The target was a DksA C4-type domain-containing protein from an unclassified Thalassotalea.

Target sequence: MIDNKDLLEQFRRFIWQNKTANAIELSIETVDWNGSEPRLKYQVVKILPHDANEQQVEAAMQDLCANSNYFATCALCKKPELAGKMYDEYLCQRCAKSQ

Starting minibinder sequence: MKLVQIQIIASAEGRSLEEVAERVRKALGMKPDPEPAAYYYDDDDENYIPIGIHEEDGKEVIPIRINASEENAERIAREILEVLRQ

This is the structural model for those sequences.
């Protein structure tokens, strides 16, 4: 069982923090399949007060990492991946193509 | 390994996402993510440089987000900036 801290280490590279004058925005990478080829887009998924401390930001990131609408783990290679980049419910694109 | 995140935001200036991404990929010798077009710097997927497109105030920008080790992050950022000057 991986705890939320360990999940964050696996998925942190997909979560971006942007501080504005009014807020701290947490964004994730999403995949836009509407076009001739898929494109990465960035979506704000959580907004915190601009004065949120480091622990509050980390807790919010940990909650995001537990959300299977955003993140997944490949059943074969066990590597973390964006849910939108998965080949299917179980496999990442890399493993699916090597079958 | 400790992950460092650096964001470089380029104005598109008539260039496409595909054009910018291809220049960066070639310059750094990056491996493509099978789909979508996001890129890895090394074989372990630990150095990950997604390149996307975003619209701000009616203008397209291309964020280049570097996830790299402390040893590599500054060098990768400098190489990308050099590519963007071309």
């Amino acid at each position: 069982m991986i705890d939320n801290k360990d999940l964050l280490e696996q998925f942190r590279r997909f979560i971006w923090q942007n501080k504005t004058a009014n807020a701290i925005e947490l964004s994730i990478e999403t995949v836009d399949w509407n076009g001739s080829e898929p494109r990465l887009k960035y979506q704000v998924v959580k907004i915190l007060p601009h004065d949120a401390n480091e622990q509050q930001v980390e807790a919010a990131m940990q909650d995001l990492c537990a959300n299977s609408n955003y993140f997944a783990t490949c059943a074969l290679c066990k590597k973390p991946e964006l849910a939108g980049k998965m080949y299917d419910e179980y496999l990442c694109q890399r493993c699916a193509k090597s079958q | 390994m400790k992950l460092v995140q650096i964001q470089i935001i380029a104005s598109a200036e008539g260039r496409s996402l595909e054009e910018v991404a291809e220049r960066v990929r070639k310059a750094l010798g990056m491996k493509p993510d099978p789909e979508p077009a996001a890129y890895y710097y090394d074989d372990d997927d630990e150095n990950y440089i997604p390149i996307g497109i975003h619209e701000e105030d009616g203008k397209e920008v291309i964020p280049i987000r570097i996830n790299a080790s402390e040893e590599n992050a500054e060098r990768i950022a400098r190489e990308i900036l050099e590519v963007l000057r071309q």

All structures and binding effects described here were computed, not measured.

Round 1 edited the binder's Ala38 to Ser, Glu46 to Ser and Arg65 to Gln, which was predicted to weaken binding. The variant had no reliable placement on the target. In the parent sequence, Ala38 had rested against target Leu40, while Arg65 lay on target Trp16 and Tyr42 and hydrogen-bonded to Ser27. Glu46 had no stable contact. A shorter side chain at 65 or a polar one at 38 may have spoiled the packing.

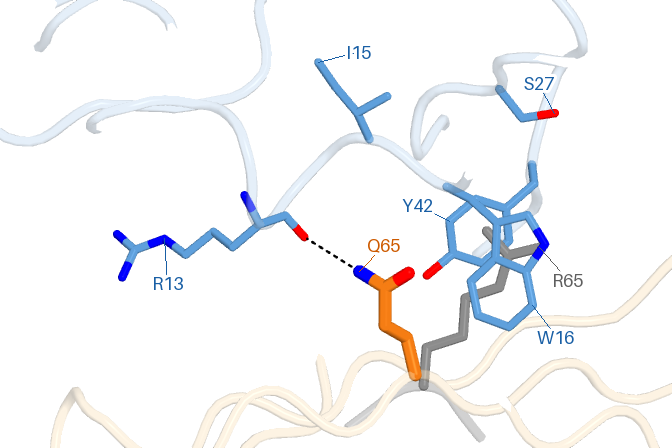
Arg65 to Gln near target Trp16, Ser27 and Tyr42, with the old side chain gray, the new one orange and target residues blue. Each close-up shows one of several predicted models, with close polar atoms joined by dashes; a bond that most other predictions lack is treated as absent in the text.

Round 2 combined Gln7 to Trp, Leu17 to Val, Ala38 to Val and Asp45 to Arg. It underperformed in silico, with no dependable bound structure. The binder's loop residue Asp45 had paired with target Lys79 and hydrogen-bonded through its backbone to target Arg13, so arginine there might have been repelled. The other edits altered contacts with target Trp16, Arg39 and Leu40, leaving the cause unsettled.

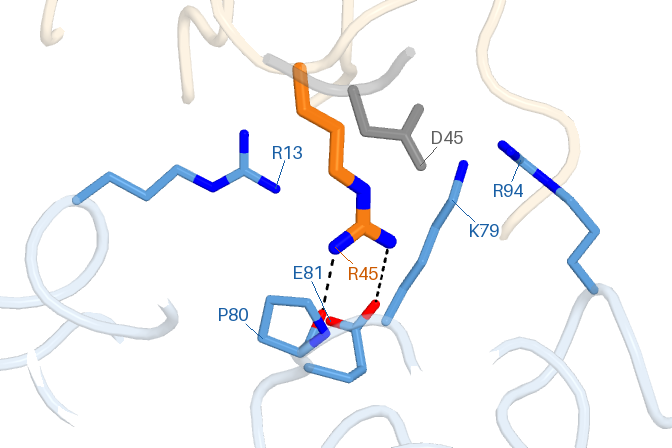
Asp45 to Arg near target Arg13, Lys79 and Glu81.

In round 3, Tyr39 to Leu and Asn67 to Ser were computed to be favorable, and both entered the parent sequence. Tyr39 had lacked a steady partner, whereas leucine packed against target Lys85. Ser67 kept asparagine's contact with target Arg13 and added a hydrogen bond to its backbone. The binder shifted, bringing its Leu3 against target Arg12 and giving up salt bridges to target Arg39, Lys79 and Lys85. The closer local fit apparently outweighed those losses.

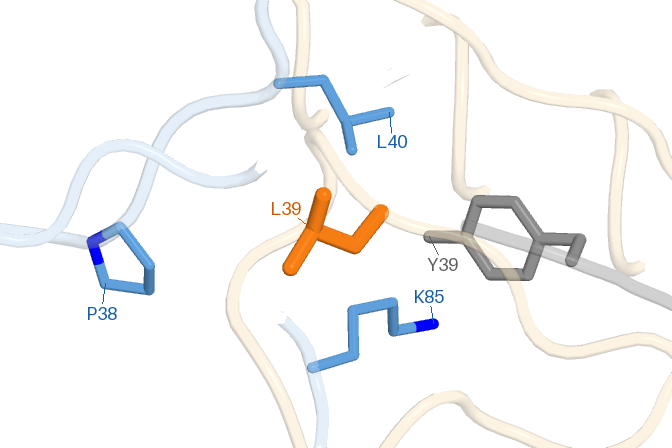
Tyr39 to Leu near target Pro38, Leu40 and Lys85, with the old binder laid onto the new pose.

Round 4, Asp33 to Glu and Glu60 to Asp, left predicted binding about the same and was not kept. Unlike aspartate, the longer Glu33 reached target Arg94 to form a salt bridge, while position 60 stayed out of steady contact. Exposed charge pairs often add little because water competes for both partners.

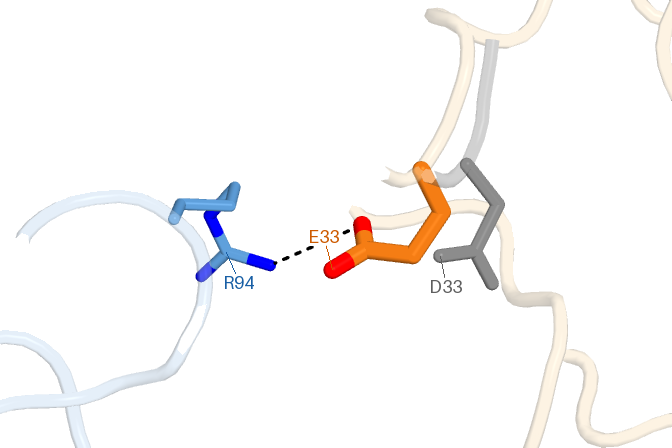
Asp33 to Glu beside target Arg94.

Round 5 made Glu35 to Tyr, Asp42 to Ser, Tyr48 to Leu and Pro50 to Arg. This was expected to be a far weaker binder, and its position on the target was uncertain. Glu35 and Asp42 had formed salt bridges with target Lys97 and Arg13, respectively. On a central binder strand, Tyr48 had packed against target Arg13 and Phe14 and hydrogen-bonded to target Glu29, which Pro50 also touched. Leucine could supply neither the ring nor the hydroxyl, one of several possible causes.

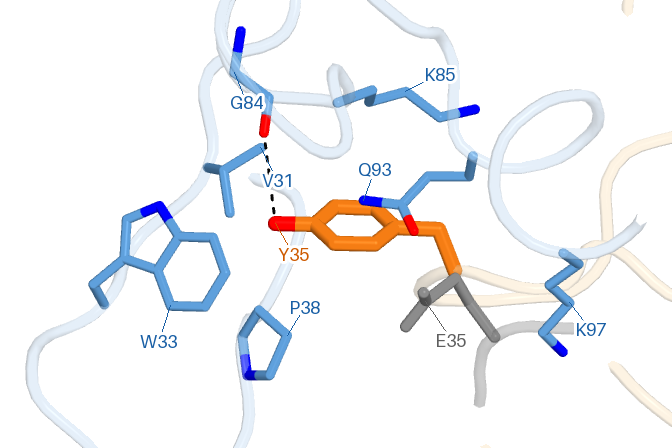
Glu35 to Tyr near target Trp33, Gln93 and Lys97.

Asn47 to Glu and Ser67 to Tyr, in round 6, were predicted to weaken binding. Tyr67 still packed on target Arg13 but lacked serine's hydrogen bond to its backbone, and Glu47 lost asparagine's faint contact with the same residue. As the binder moved, its Leu3 and Asp45 also lost their hold on Arg13. A bulky ring at 67 may have pushed this region apart.

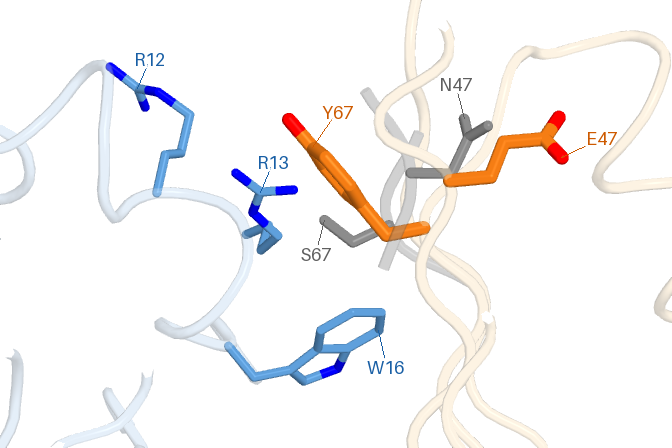
Ser67 to Tyr and Asn47 to Glu near target Arg12, Arg13 and Trp16.

Round 7 introduced Pro36 to Arg, Asp42 to Lys, Tyr48 to Phe and Ser67 to Ala. The set was computed to be highly unfavorable and gave no trustworthy complex. The edits at 48 and 67 removed hydroxyls that had bonded to target Glu29 and the Arg13 backbone. Lys42 put a positive charge where aspartate had paired with target Arg13, and Arg36 replaced a proline packed on target Pro38. Any of these could have contributed.

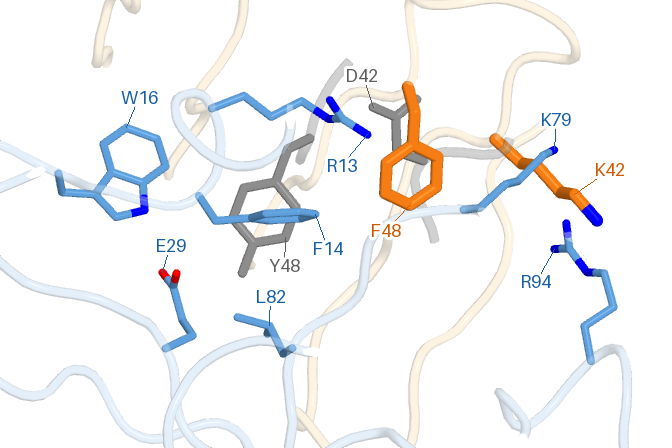
Tyr48 to Phe and Asp42 to Lys near target Arg13, Phe14 and Glu29, with the variant laid onto the earlier design's pose.

In round 8, Glu35 to Arg and Asp45 to Glu performed much like the parent sequence in silico and were dropped. Arg35 touched target Lys97 without glutamate's salt bridge, suggesting that this bridge was dispensable. Glu45 preserved the backbone hydrogen bond to target Arg13, while its salt bridge moved from Arg13 to target Lys79. Either acid seemed to suit this positively charged patch.

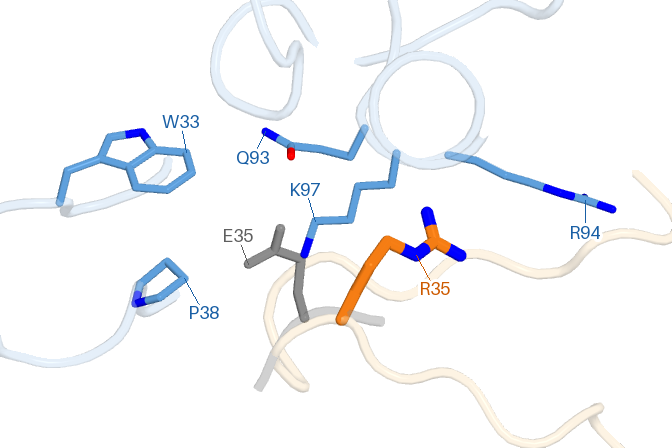
Glu35 to Arg near target Gln93, Arg94 and Lys97.

Round 9 brought Glu35 to Asn, Pro36 to Ile, Tyr40 to Phe and Ile51 to Leu, with no clear change in predicted binding. In a shifted complex, Asn35 exchanged the bridge to target Lys97 for packing on target Trp33 and Gln93. Ile36 kept proline's contact with target Pro38 and also reached Val31, Leu40 and Lys85. Binder positions 40 and 51 remained marginal. The broader packing brought no net benefit, and the parent sequence stayed.

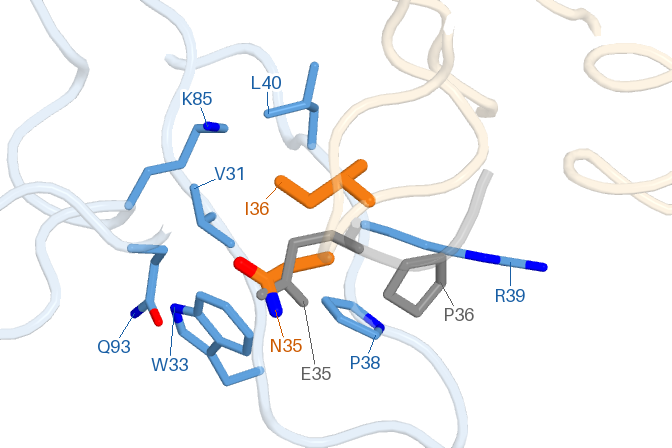
Pro36 to Ile and Glu35 to Asn near target Val31, Trp33, Pro38 and Gln93.

With Gln7 to Lys, Pro34 to Lys and His54 to Met, round 10 was expected to be a stronger binder, and all three edits were carried forward. Met54 packed against target Tyr42, where histidine had made no lasting contact. Methionine's flexible, nonpolar chain suits an aromatic ring, making this a plausible contributor, though it was not tested alone. Neither lysine had a steady target partner, and binder Asp45 regained its bridge to target Lys79.

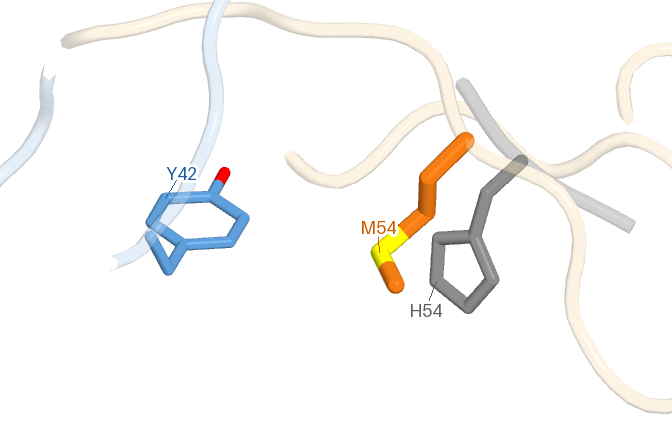
His54 to Met beside target Tyr42.

Round 11, Asp45 to Ile and Arg65 to Met, underperformed by a wide margin in silico. Ile45 kept the backbone bond to target Arg13 and packed against it, but could not pair with target Lys79. Met65 still covered target Trp16 and Tyr42 but lacked the salt bridge arginine had by then formed with target Glu29. Binder Tyr48 and Pro50 also slipped off Trp16. Nonpolar packing appeared to be a poor substitute for these charged groups.

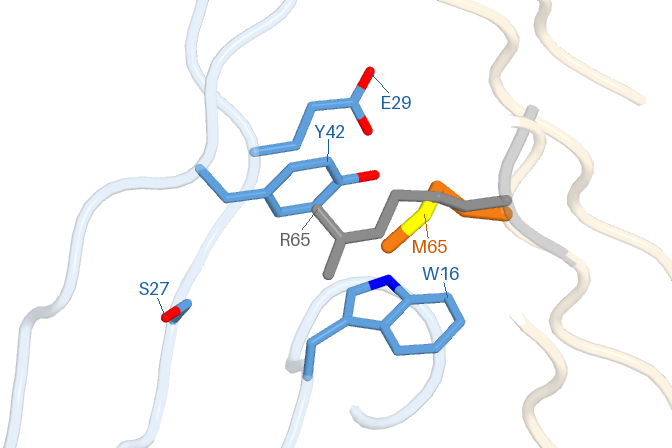
Arg65 to Met near target Trp16, Glu29 and Tyr42.

Round 12 tested Glu35 to Lys, Asp45 to Asn, Tyr48 to His and Arg65 to Leu. These were predicted to weaken binding greatly, and no convincing bound arrangement emerged. The edits at 35, 45 and 65 removed the charges that had paired with target Lys97, Lys79 and Glu29. His48 offered a smaller ring where tyrosine had spanned target Arg13, Phe14, Trp16, Glu29 and Leu82. These effects could not be separated.

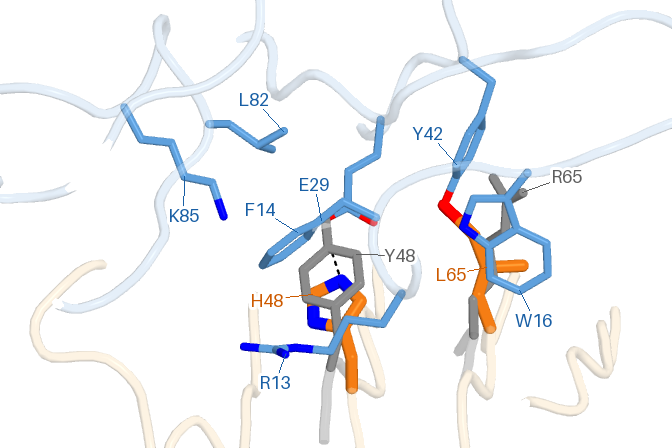
Tyr48 to His and Arg65 to Leu near target Phe14, Trp16, Glu29 and Tyr42.

Pro36 to Gly and Arg65 to Phe, in round 13, were computed to be strongly unfavorable. Glycine lost proline's contact with target Pro38 and may have loosened the binder's loop. Phe65 packed on target Trp16 and Tyr42 but could not bridge to Glu29, and binder Tyr48 lost its packing on Trp16 and Glu29. Arginine may therefore have helped to seat the nearby tyrosine.

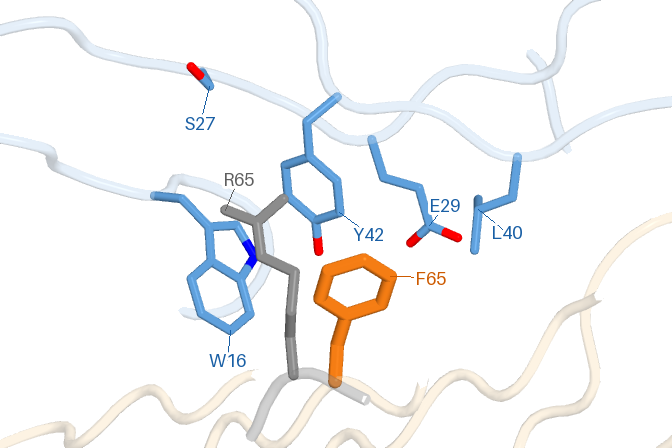
Arg65 to Phe near target Trp16, Glu29 and Tyr42.

Round 14 changed Tyr41 to Phe, Glu46 to Lys, Ile53 to Ala and Arg65 to Ala, and was expected to be a weaker binder. The first three positions had little target contact before or after. Ala65 still touched target Trp16 but no longer reached Tyr42 or Glu29, and binder Met54 also came away from Tyr42. Shortening residue 65 was the likeliest cause.

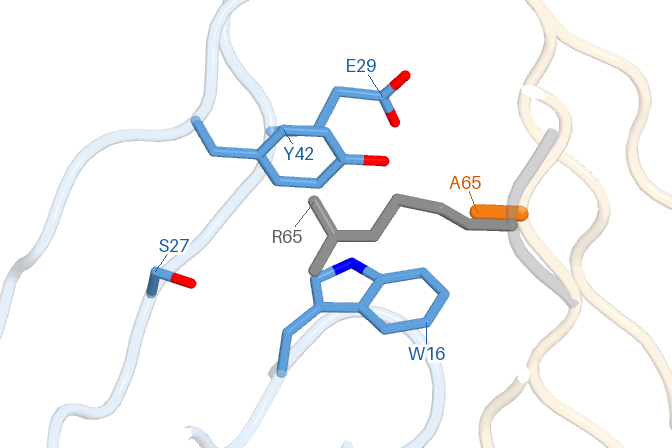
Arg65 to Ala near target Trp16, Glu29 and Tyr42.

In round 15, Gln5 to Glu, Glu35 to Lys, Ala38 to Ile and Tyr41 to Ser fell far below the parent sequence in silico, with no settled binding mode. Gln5 had hydrogen-bonded to the backbone of target Ile15 and packed on Trp16, and glutamate lacks its amide donor. Ala38 had sat against target Arg39 and Leu40, with a backbone bond to Lys85, so isoleucine might have crowded that site. Lys35 reversed the charge facing target Lys97, while Tyr41 had no steady partner.

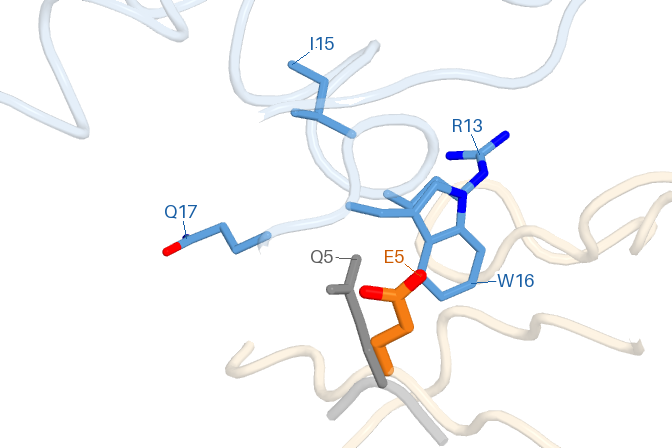
Gln5 to Glu near target Ile15, Trp16 and Gln17, with the variant laid onto the earlier design's pose.

Round 16 combined Asp33 to Glu, Glu35 to Gln, Glu55 to Arg and Pro63 to Ser. The edits were predicted to strengthen binding and joined the parent sequence. Gln35 packed on target Lys85 instead of pairing with Lys97. Glu33 only grazed target Arg94, Ser63 remained peripheral, and Arg55 came near the like-charged target Arg39, which hardly explained a gain. The accompanying shift may have mattered more: binder Gln5 bonded to the backbone of target Gln17, Pro36 reached target Trp33, and Ile53 formed a backbone-to-backbone bond with target Leu40. Binder Arg65 lost its bridge to target Glu29, so that bridge alone seemed not to account for arginine's value.

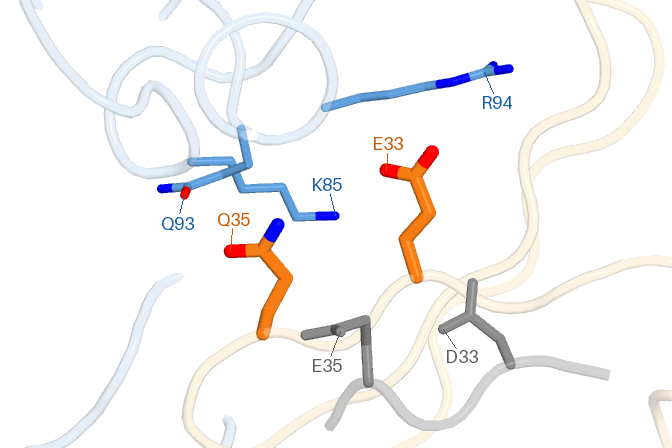
Glu35 to Gln and Asp33 to Glu near target Lys85, Gln93 and Arg94, with the old binder laid onto the new pose.

Round 17, Asp42 to Gln and Asp57 to Asn, outperformed the parent sequence in silico and was kept. Asp42 had paired with target Arg13 but also sat near the negatively charged target Glu81. Neutral glutamine touched both only lightly, and relief of the repulsion may have outweighed the lost bridge. Binder Tyr40 gained packing on target Glu29, and Asp43 a backbone bond to target Arg13. Loop position 57 had no steady contact in either form.

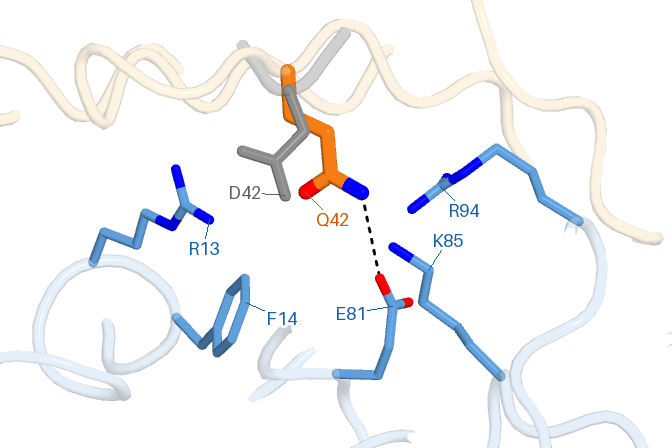
Asp42 to Gln near target Arg13, Glu81 and Arg94.

The best design carried the edits of rounds 3, 10, 16 and 17. It had a confidently modelled interface and was expected to be a far stronger binder than the starting sequence.

Final sequence: MKLVQIKIIASAEGRSLEEVAERVRKALGMKPEKQPAALYYQDDDENYIPIGIMRENGKEVISIRISASEENAERIAREILEVLRQ

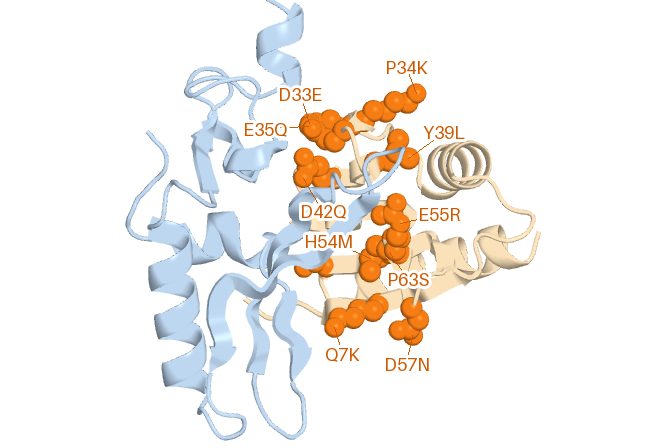
The final complex, with the target pale blue, the binder pale orange and side chains that differ from the start as orange spheres.

Overall, the predictions favored a binder that covered target Arg13, Phe14, Trp16, Glu29 and Tyr42 while hydrogen-bonding to the target's exposed backbone. At the center, binder position 48 suited tyrosine, with its ring for packing and its hydroxyl for Glu29, and position 65 suited arginine lying across Trp16 and Tyr42. Every variant that replaced either did worse, although always alongside other edits. Around these, the favored binder residues were an amide at 5 and a small hydroxyl at 67 for backbone bonds, proline at 50 against Trp16, and methionine at 54 against target Leu40 and Tyr42.

Toward target Trp33, Pro38 and Leu40, the predictions favored a small alanine at binder position 38 and proline at 36, where isoleucine was also tolerated. They supported an acidic binder loop near target Lys79, whose partner in the final design was Asp44, and neutral glutamines at 35 and 42, where the target surface carried mixed chemistry. They argued against removing the acid at 45, putting a bulky ring at 67, stripping the hydroxyls at 48 and 67, or assuming that an extra salt bridge would help.